Engineer: The target is a type II toxin-antitoxin system death-on-curing family toxin from Roseobacteraceae.

Target sequence: MPYSLPEDFTEVYFLGEEDVVSIHDNFALKTGGRPGMLKKDDLLSAIGRPEQAALYDENADLILIAAYYWHGISTSHGFVDGNKRTGLLAGIVFLGLNDVGFNMPENEPGEMVNGWMERGEFTLERLDAYLREHCFVMDQEQA

Starting nanobody, numbered sequentially: QVQLQESGGGLVQPGGSLRLSCAASGTDVIVLLLGWYRQAPGKERELVASILVSGTAKYAESVEGRFTISRDNVKNTLYLQMNSLKPEDTAMYYCRDFPFGSWGQGTQVTVSS

Folding the sequences together gives this model.
């Protein structure tokens, strides 16, 4: 399976708080938004959940772990603004650190995510399906 | 979209040093995770090193201790300091912006006695 976890889970690069805060500070606020952290403990819990999923969710692979970052950070309210965009970017960056590429669609999924949230469809299953549609294994793509 | 331009390659003797640069440009440049890759003739492209906007870096085992990846987030520029170069480091070197970028044209590094 192209997205399977390695047998030694210590070979997976997980994101820490500093990584996620850096993503937020350097990118997620570029479209206008207030800086700052609101609920740090909720953010830390969301950042920790993907590693727990790798250990305990028998269905976990790299894509599902990325979906855990996206969902957890987006719904954590950890930052004053930019939680949804930070969550998506964290998932994508996690994938890139672990040699999985992501083809960003012509439009970022911001309005789509808002729509999912309004309809109660912003779920781990939906996020996993979206990521699988847009990902590719880096070593299989030639120049 | 992001455009990447590699530079700094050349011919160097074994044990020598080179510093590669990768300038990112384009509308709304997004530079969260950057990586250097290399491809020798007849071989598959391989990751050399990557660096996250936070400064967290990852290295291929074959270059660890000899190469240092760094980035300038103000200039959106990626660097690869290559020390103690060996003939097996000879390759075309490419940078890539994950997850959004395509491959650039590359810069040739040749290590020859």
């Amino acid at each position: 399976m192209p997205y399977s976890l390695p047998e030694d889970f210590t070979e997976v690069y997980f994101l820490g708080e500093e990584d996620v805060v850096s993503i937020h500070d350097n990118f997620a606020l570029k479209t206008g938004g207030r800086p700052g952290m609101l609920k740090k403990d909720d953010l830390l819990s969301a950042i920790g959940r993907p590693e727990q999923a790798a250990l305990y969710d028998e269905n976990a692979d790299l894509i599902l772990i990325a979906a855990y970052y996206w969902h957890g950070i987006s719904t954590s309210h950890g930052f004053v603004d930019g939680n949804k965009r930070t969550g998506l970017l964290a998932g994508i960056v996690f994938l890139g650190l672990n040699d999985v590429g992501f083809n960003m669609p012509e439009n970022e999924p911001g309005e789509m995510v808002n729509g999912w949230m309004e309809r109660g469809e912003f779920t781990l299953e939906r996020l996993d399906a979206y990521l699988r549609e847009h990902c590719f294994v880096m070593d299989q793509e030639q120049a | 979209q992001v455009q990447l331009q590699e530079s700094g390659g050349g011919l160097v003797q074994p044990g020598g040093s080179l510093r590669l640069s990768c300038a990112a440009s384009g509308t709304d440049v997004i530079v969260l995770l950057l990586g250097w890759y290399r491809q020798a003739p007849g071989k598959e492209r391989e990751l050399v090193a990557s660096i996250l906007v936070s400064g967290t870096a990852k290295y291929a085992e074959s270059v660890e201790g000899r190469f240092t990846i760094s980035r300038d987030n103000v200039k959106n520029t990626l660097y690869l300091q290559m020390n103690s170069l060996k003939p097996e480091d000879t390759a075309m070197y490419y940078c890539r912006d994950f997850p959004f970028g395509s491959w650039g044209q590359g810069t040739q590094v040749t290590v020859s006695s």

Analyst: Every structure and outcome here is a computed prediction, untested by experiment.

Engineer: Does changing the nanobody's isoleucine 30 to leucine make it a weaker binder?

Analyst: No, predicted binding is about unchanged. Ile30, in CDR1, rests against the target's Phe27, while leucine finds no lasting contact. That touch seems to matter little, and the starting design remains the incumbent.

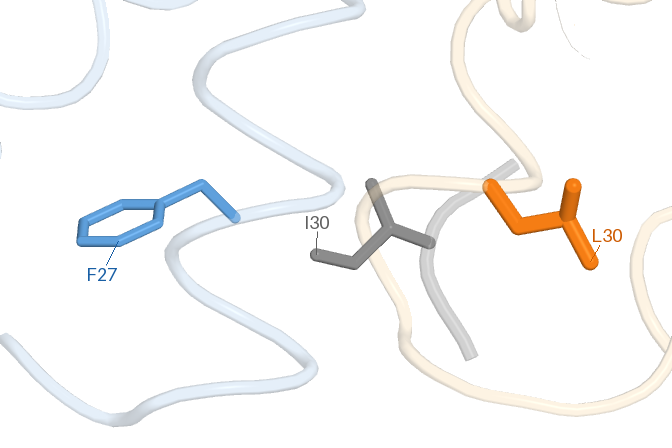
Isoleucine 30 to leucine beside Phe27, with the old side chain gray, the new one orange and target residues blue. Each close-up shows one of several predicted models, with close polar atoms joined by dashes; the discussion ignores those that don't recur across predictions.

Engineer: With isoleucine 30 to tryptophan, valine 53 to serine and proline 99 to phenylalanine, is the binder stronger or weaker than the incumbent?

Analyst: Far weaker, by prediction. In the incumbent, these positions meet the target's Phe27, its helical Ser22, Ile23 and Asn26, and its Ile92, respectively. The variant has no reliable placement, so I can't single out a cause.

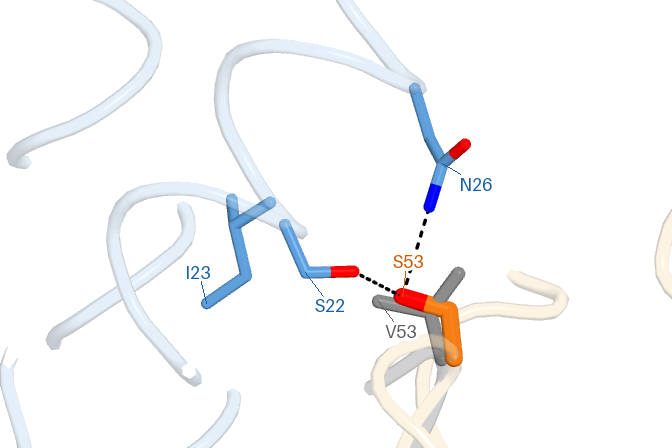
Valine 53 to serine, with the target's Ser22, Ile23 and Asn26.

Engineer: Is binding preserved, improved or reduced following lysine 58 to tryptophan?

Analyst: Greatly reduced in the model. Lys58, in CDR2, lies against the target's Tyr13, hydrogen-bonds to its Leu97 backbone and forms a salt bridge with its Asp99. Tryptophan leaves the binding arrangement uncertain, probably because its neutral ring cannot replace a flexible, positively charged tip.

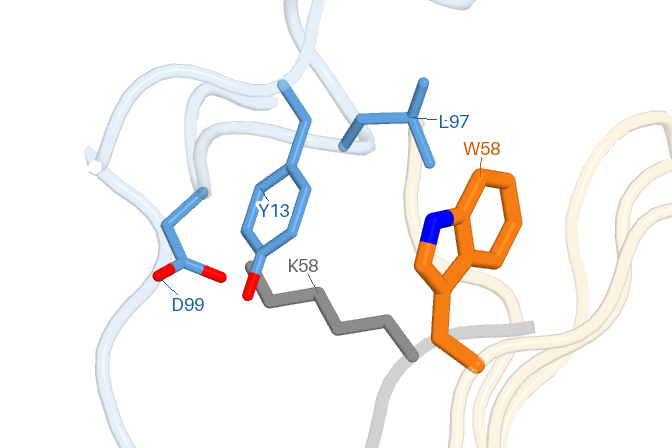
Lysine 58 to tryptophan, with the target's Tyr13, Leu97 and Asp99.

Engineer: What is the net effect of leucine 52 to proline with arginine 96 to threonine?

Analyst: A large predicted loss, with no dependable bound structure. Leu52 covers the target's Asp19, Val93 and Leu97, and Arg96, in CDR3, reaches its Phe136 and Met138. Proline might distort CDR2, but this round cannot separate the substitutions.

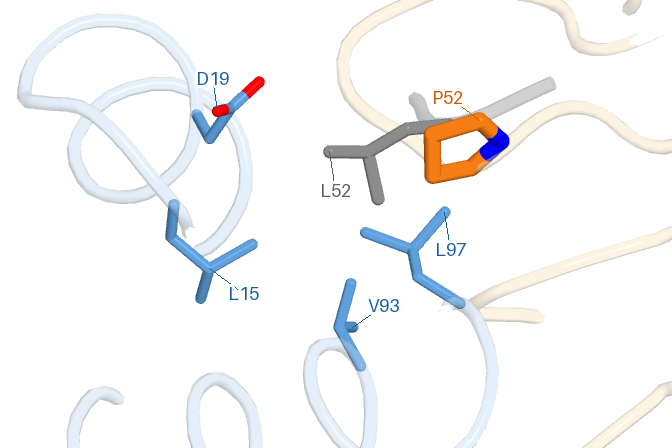
Leucine 52 to proline, with the target's Asp19, Val93 and Leu97.

Engineer: Will the target be bound less tightly after leucine 33 to methionine and threonine 56 to proline?

Analyst: Yes, much less tightly, the prediction says. Leu33, in CDR1, sits on the target's Gly96 and Leu97, while Thr56, in CDR2, hydrogen-bonds to its Asp19. Proline cannot donate that bond, but with the variant's position unresolved, either change could be responsible.

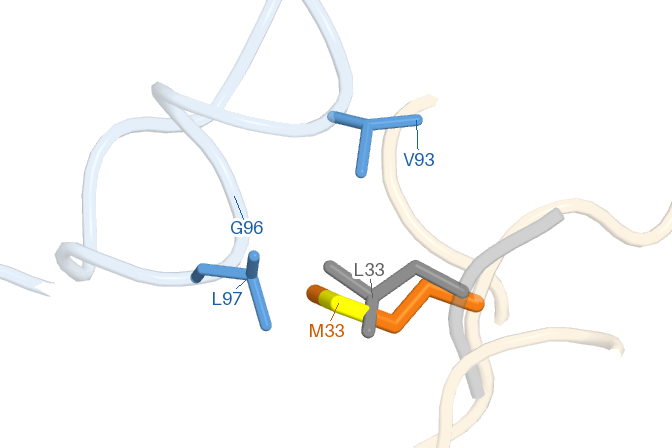
Leucine 33 to methionine, with the target's Val93, Gly96 and Leu97.

Engineer: Is binding diminished with leucine 33 to tryptophan, arginine 96 to leucine and proline 99 to methionine?

Analyst: Yes, computed binding is severely diminished, and no trustworthy complex emerges. Tryptophan may be too large where Leu33 meets the target's Gly96 and Leu97. However, the side chains facing its Phe136, Met138 and Ile92 change too.

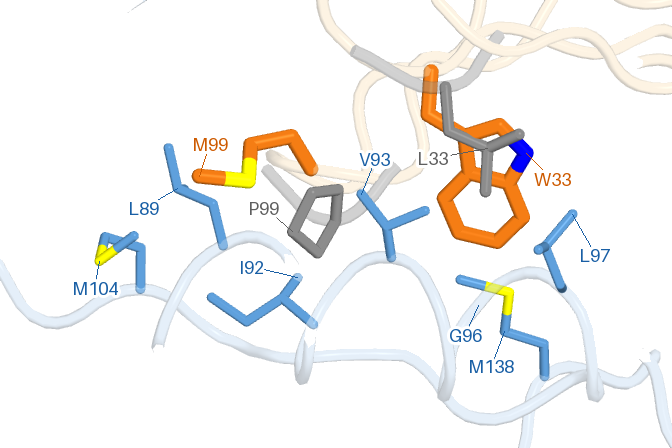
Proline 99 to methionine and leucine 33 to tryptophan, with the target's Ile92, Gly96 and Leu97.

Engineer: Does arginine 96 to glutamine make this a weaker binder?

Analyst: No, a stronger one in the prediction, and it becomes the incumbent. Glutamine gives up arginine's contacts with the target's Phe136 and Met138 and makes no stable ones itself, while the binder's Phe98 gains the target's Ile92. Perhaps removing a long, charged side chain lets CDR3 settle against this hydrophobic patch.

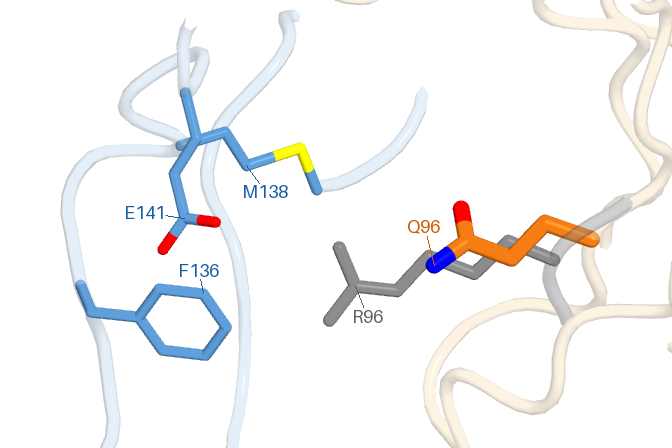
Arginine 96 to glutamine, with the target's Phe136 and Met138.

Engineer: Is the variant with alanine 57 to phenylalanine and lysine 58 to leucine stronger or weaker than the incumbent?

Analyst: It is predicted to be far weaker, with no clear placement. Ala57 only grazes the target's Tyr13. Leucine cannot make Lys58's salt bridge or side-chain hydrogen bond, which could explain the loss, though the added phenylalanine may contribute.

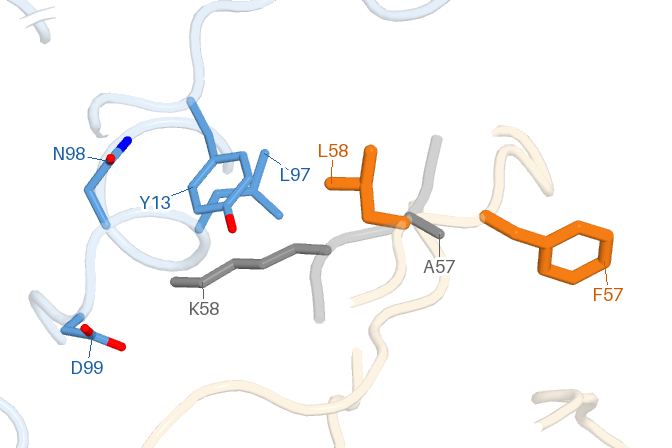
Lysine 58 to leucine and alanine 57 to phenylalanine, with the target's Tyr13, Leu97 and Asp99.

Engineer: Is binding preserved, improved or reduced following leucine 33 to proline and phenylalanine 98 to histidine?

Analyst: Sharply reduced, according to the model, which cannot position the variant confidently. Phe98 nestles among the target's Ile92, Gly96, Gly101, Phe102 and Met138, and Leu33 also covers that Gly96. Smaller, more polar histidine may fill the site poorly, or proline may disturb CDR1.

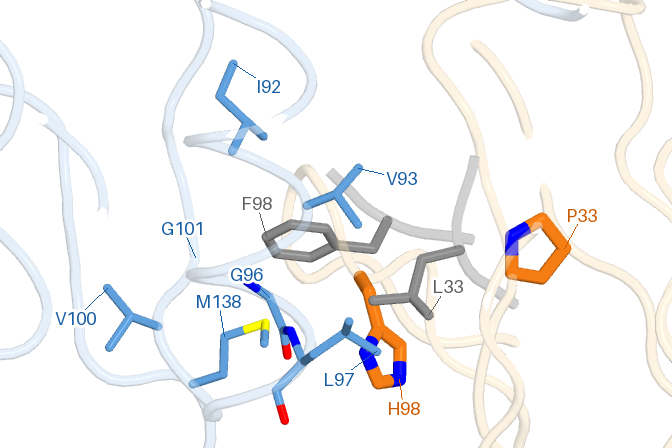
Phenylalanine 98 to histidine and leucine 33 to proline, with the target's Ile92, Gly96, Leu97 and Met138.

Engineer: What is the net effect of valine 29 to alanine with phenylalanine 98 to tyrosine?

Analyst: A net gain in predicted binding, and both substitutions join the incumbent. Position 29 has no persistent contact before or after. Tyr98 keeps most of the ring's contacts, losing the target's Phe102, and adds hydrogen bonds to the backbone of its Gly96 and Val100. The new hydroxyl is the likelier cause, though it is not tested alone.

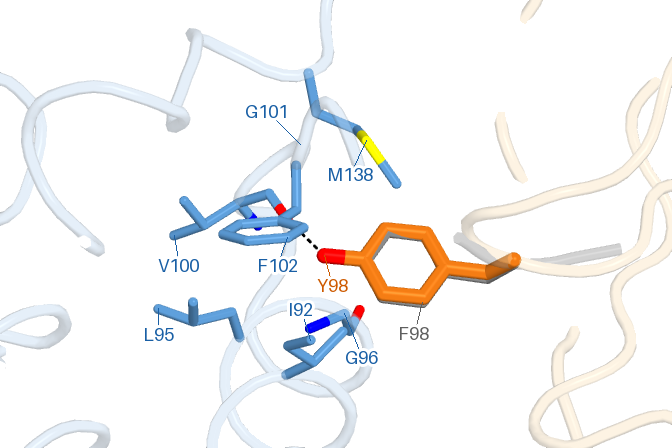
Phenylalanine 98 to tyrosine, with the target's Ile92, Gly96, Val100 and Met138.

Engineer: Will the target be bound less tightly after threonine 56 to aspartate?

Analyst: Yes, less tightly in the model, so the incumbent stays. Threonine's hydrogen bond to the target's Asp19 gives way to neighboring negative charges. Their repulsion probably outweighs a new contact between the binder's Pro99 and the target's Met104.

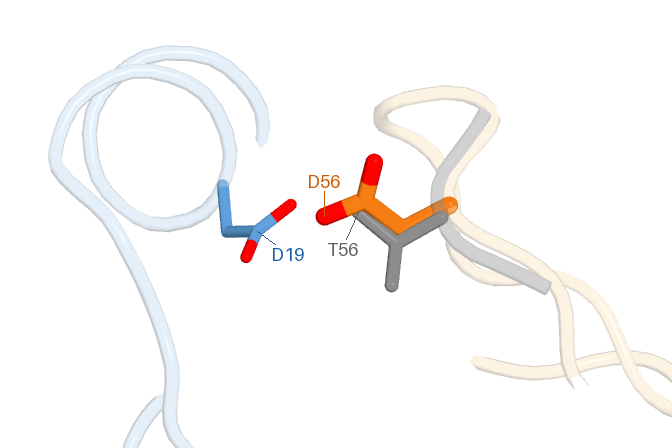
Threonine 56 to aspartate, with the target's Asp19.

Engineer: Is binding diminished with leucine 33 to phenylalanine and leucine 52 to isoleucine?

Analyst: Yes, the predicted drop is large. Phe33 still meets the target's Gly96 and Leu97, and Ile52 keeps its Asp19 and Val93 while adding Leu97. Elsewhere, the binder's Leu32 and Val53 lose the target's Phe27, and Tyr98 trades a backbone hydrogen bond from the target's Gly96 to its Phe102. The fit may be subtly disturbed, but these contacts hardly explain so large a loss.

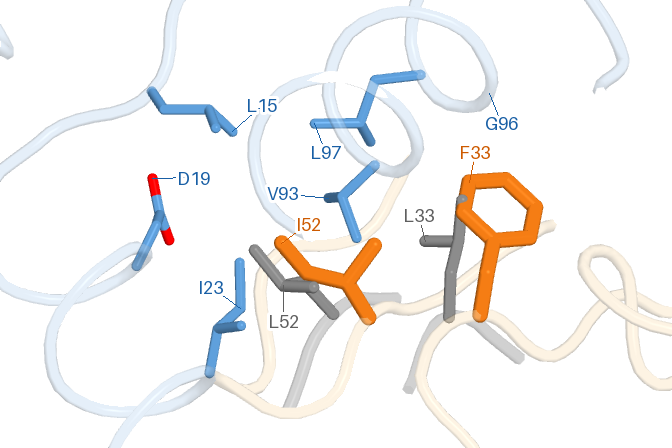
Leucine 52 to isoleucine and leucine 33 to phenylalanine, with the target's Asp19, Val93, Gly96 and Leu97.

Engineer: Do serine 50 to histidine and lysine 58 to tryptophan make this a weaker binder?

Analyst: Yes, far weaker by prediction. His50, in CDR2, presses against the target's Leu97, which serine only brushes, and Trp58 lies against its Tyr13 and Leu97. But lysine's salt bridge and hydrogen bond are gone. As tryptophan also fares badly alone, added surface contact seems a poor replacement for them.

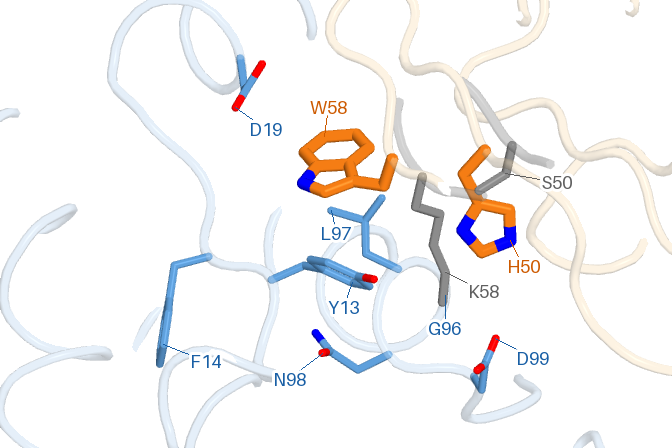
Lysine 58 to tryptophan and serine 50 to histidine, with the target's Tyr13, Leu97 and Asp99.

Engineer: With valine 31 to leucine, valine 53 to alanine and tyrosine 98 to arginine, is the binder stronger or weaker than the incumbent?

Analyst: Much weaker, as computed. Position 31 skims the target's Phe27 either way, and Ala53 loses its Ser22 and Asn26. Arg98 gains a salt bridge to the target's Asp99 but gives up its Ile92, Gly101 and the Val100 hydrogen bond. The new charge pair apparently cannot offset the combined losses.

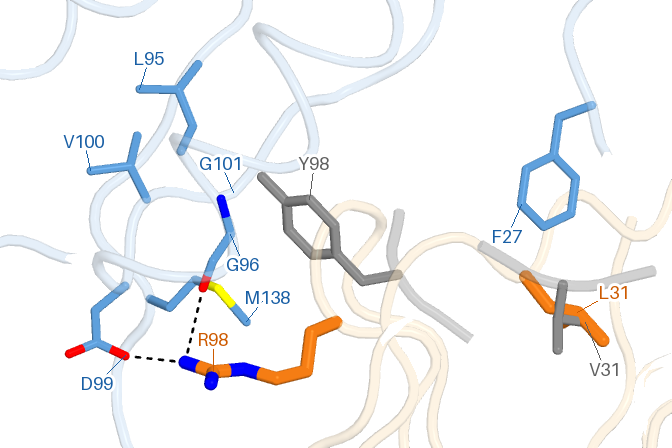
Tyrosine 98 to arginine and valine 31 to leucine, with the target's Phe27, Gly96, Asp99 and Met138.

Engineer: Is binding preserved, improved or reduced following valine 31 to arginine, lysine 58 to tyrosine and glycine 101 to tyrosine?

Analyst: Heavily reduced in the prediction, and the nanobody shifts. Arg31 stays peripheral, while Tyr101, in CDR3, reaches the target's Phe136, Met138 and Gln142, where glycine has no firm contact. Tyr58 hydrogen-bonds to the target's Asp19, but the binder's Ser54 loses its bond there, and lysine's polar links disappear again. Any of these could contribute.

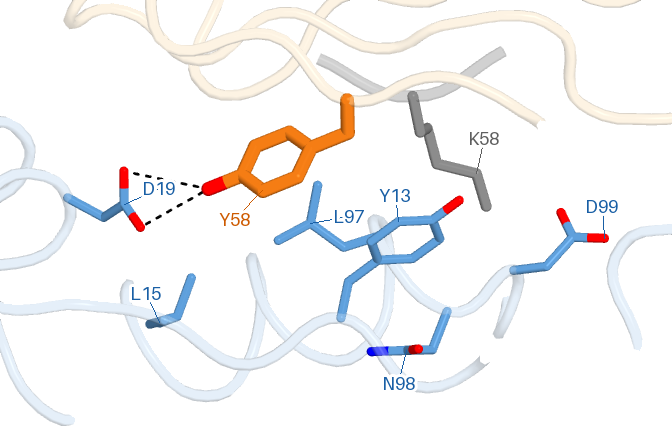
Lysine 58 to tyrosine, with the target's Tyr13, Asp19, Leu97 and Asp99.

Engineer: What is the net effect of isoleucine 30 to leucine, leucine 52 to valine and glycine 101 to asparagine?

Analyst: A net predicted gain, making this the incumbent. Leu30 keeps the target's Phe27 but drops its Lys30, and Asn101 just grazes its Gln142. Val52 keeps the target's Val93 and exchanges charged Asp19 for hydrophobic Leu97, plausibly a better match. The binder's Pro99 also gains the target's Met104 while losing its Ile92. Leu30 alone makes little difference earlier, but no single substitution can take the credit.

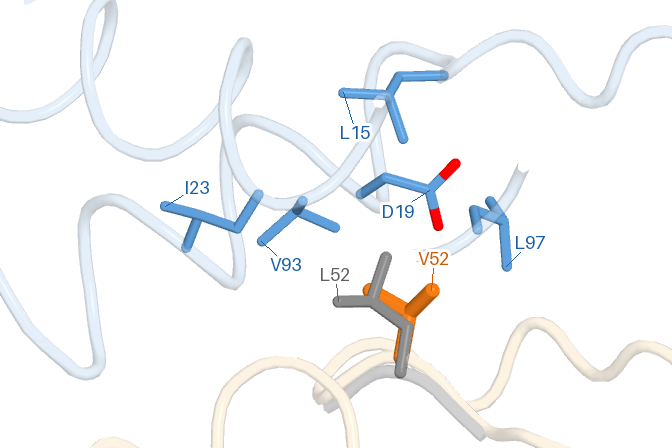
Leucine 52 to valine, with the target's Asp19, Val93 and Leu97.

Engineer: Which design is best overall?

Analyst: That one, predicted to bind far better than the start, with a confidently modelled interface. It carries Ala29, Leu30, Val52, Gln96, Tyr98 and Asn101.

Final sequence: QVQLQESGGGLVQPGGSLRLSCAASGTDALVLLLGWYRQAPGKERELVASIVVSGTAKYAESVEGRFTISRDNVKNTLYLQMNSLKPEDTAMYYCQDYPFNSWGQGTQVTVSS

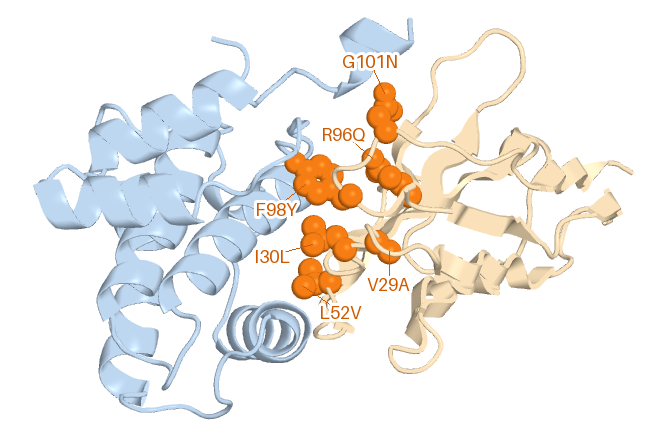
The final complex, with the target pale blue, the binder pale orange and side chains that differ from the start as orange spheres.

Engineer: What does this target want from a binder?

Analyst: The predictions favor modest hydrophobic side chains against its helices. The binder's Leu32, Leu33 and Val52 together cover the target's Leu89, Val93, Gly96 and Leu97, while Val53 meets its Ser22, Ile23 and Asn26. In CDR3, tyrosine at 98 combines ring packing with hydrogen bonds to the target's backbone, Pro99 and Phe100 cover the target's Met104, and glutamine beats arginine at 96.

The target's acidic residues call for polar partners: the binder's Lys58 for Asp99, and the hydroxyls of Ser54 and Thr56 for Asp19. The predictions argue against negative charge at 56 and against trading Lys58 for an aromatic or hydrophobic residue. Replacing Leu33 or introducing proline into CDR1 or CDR2 also fares badly, though always alongside other substitutions, so those warnings are less certain.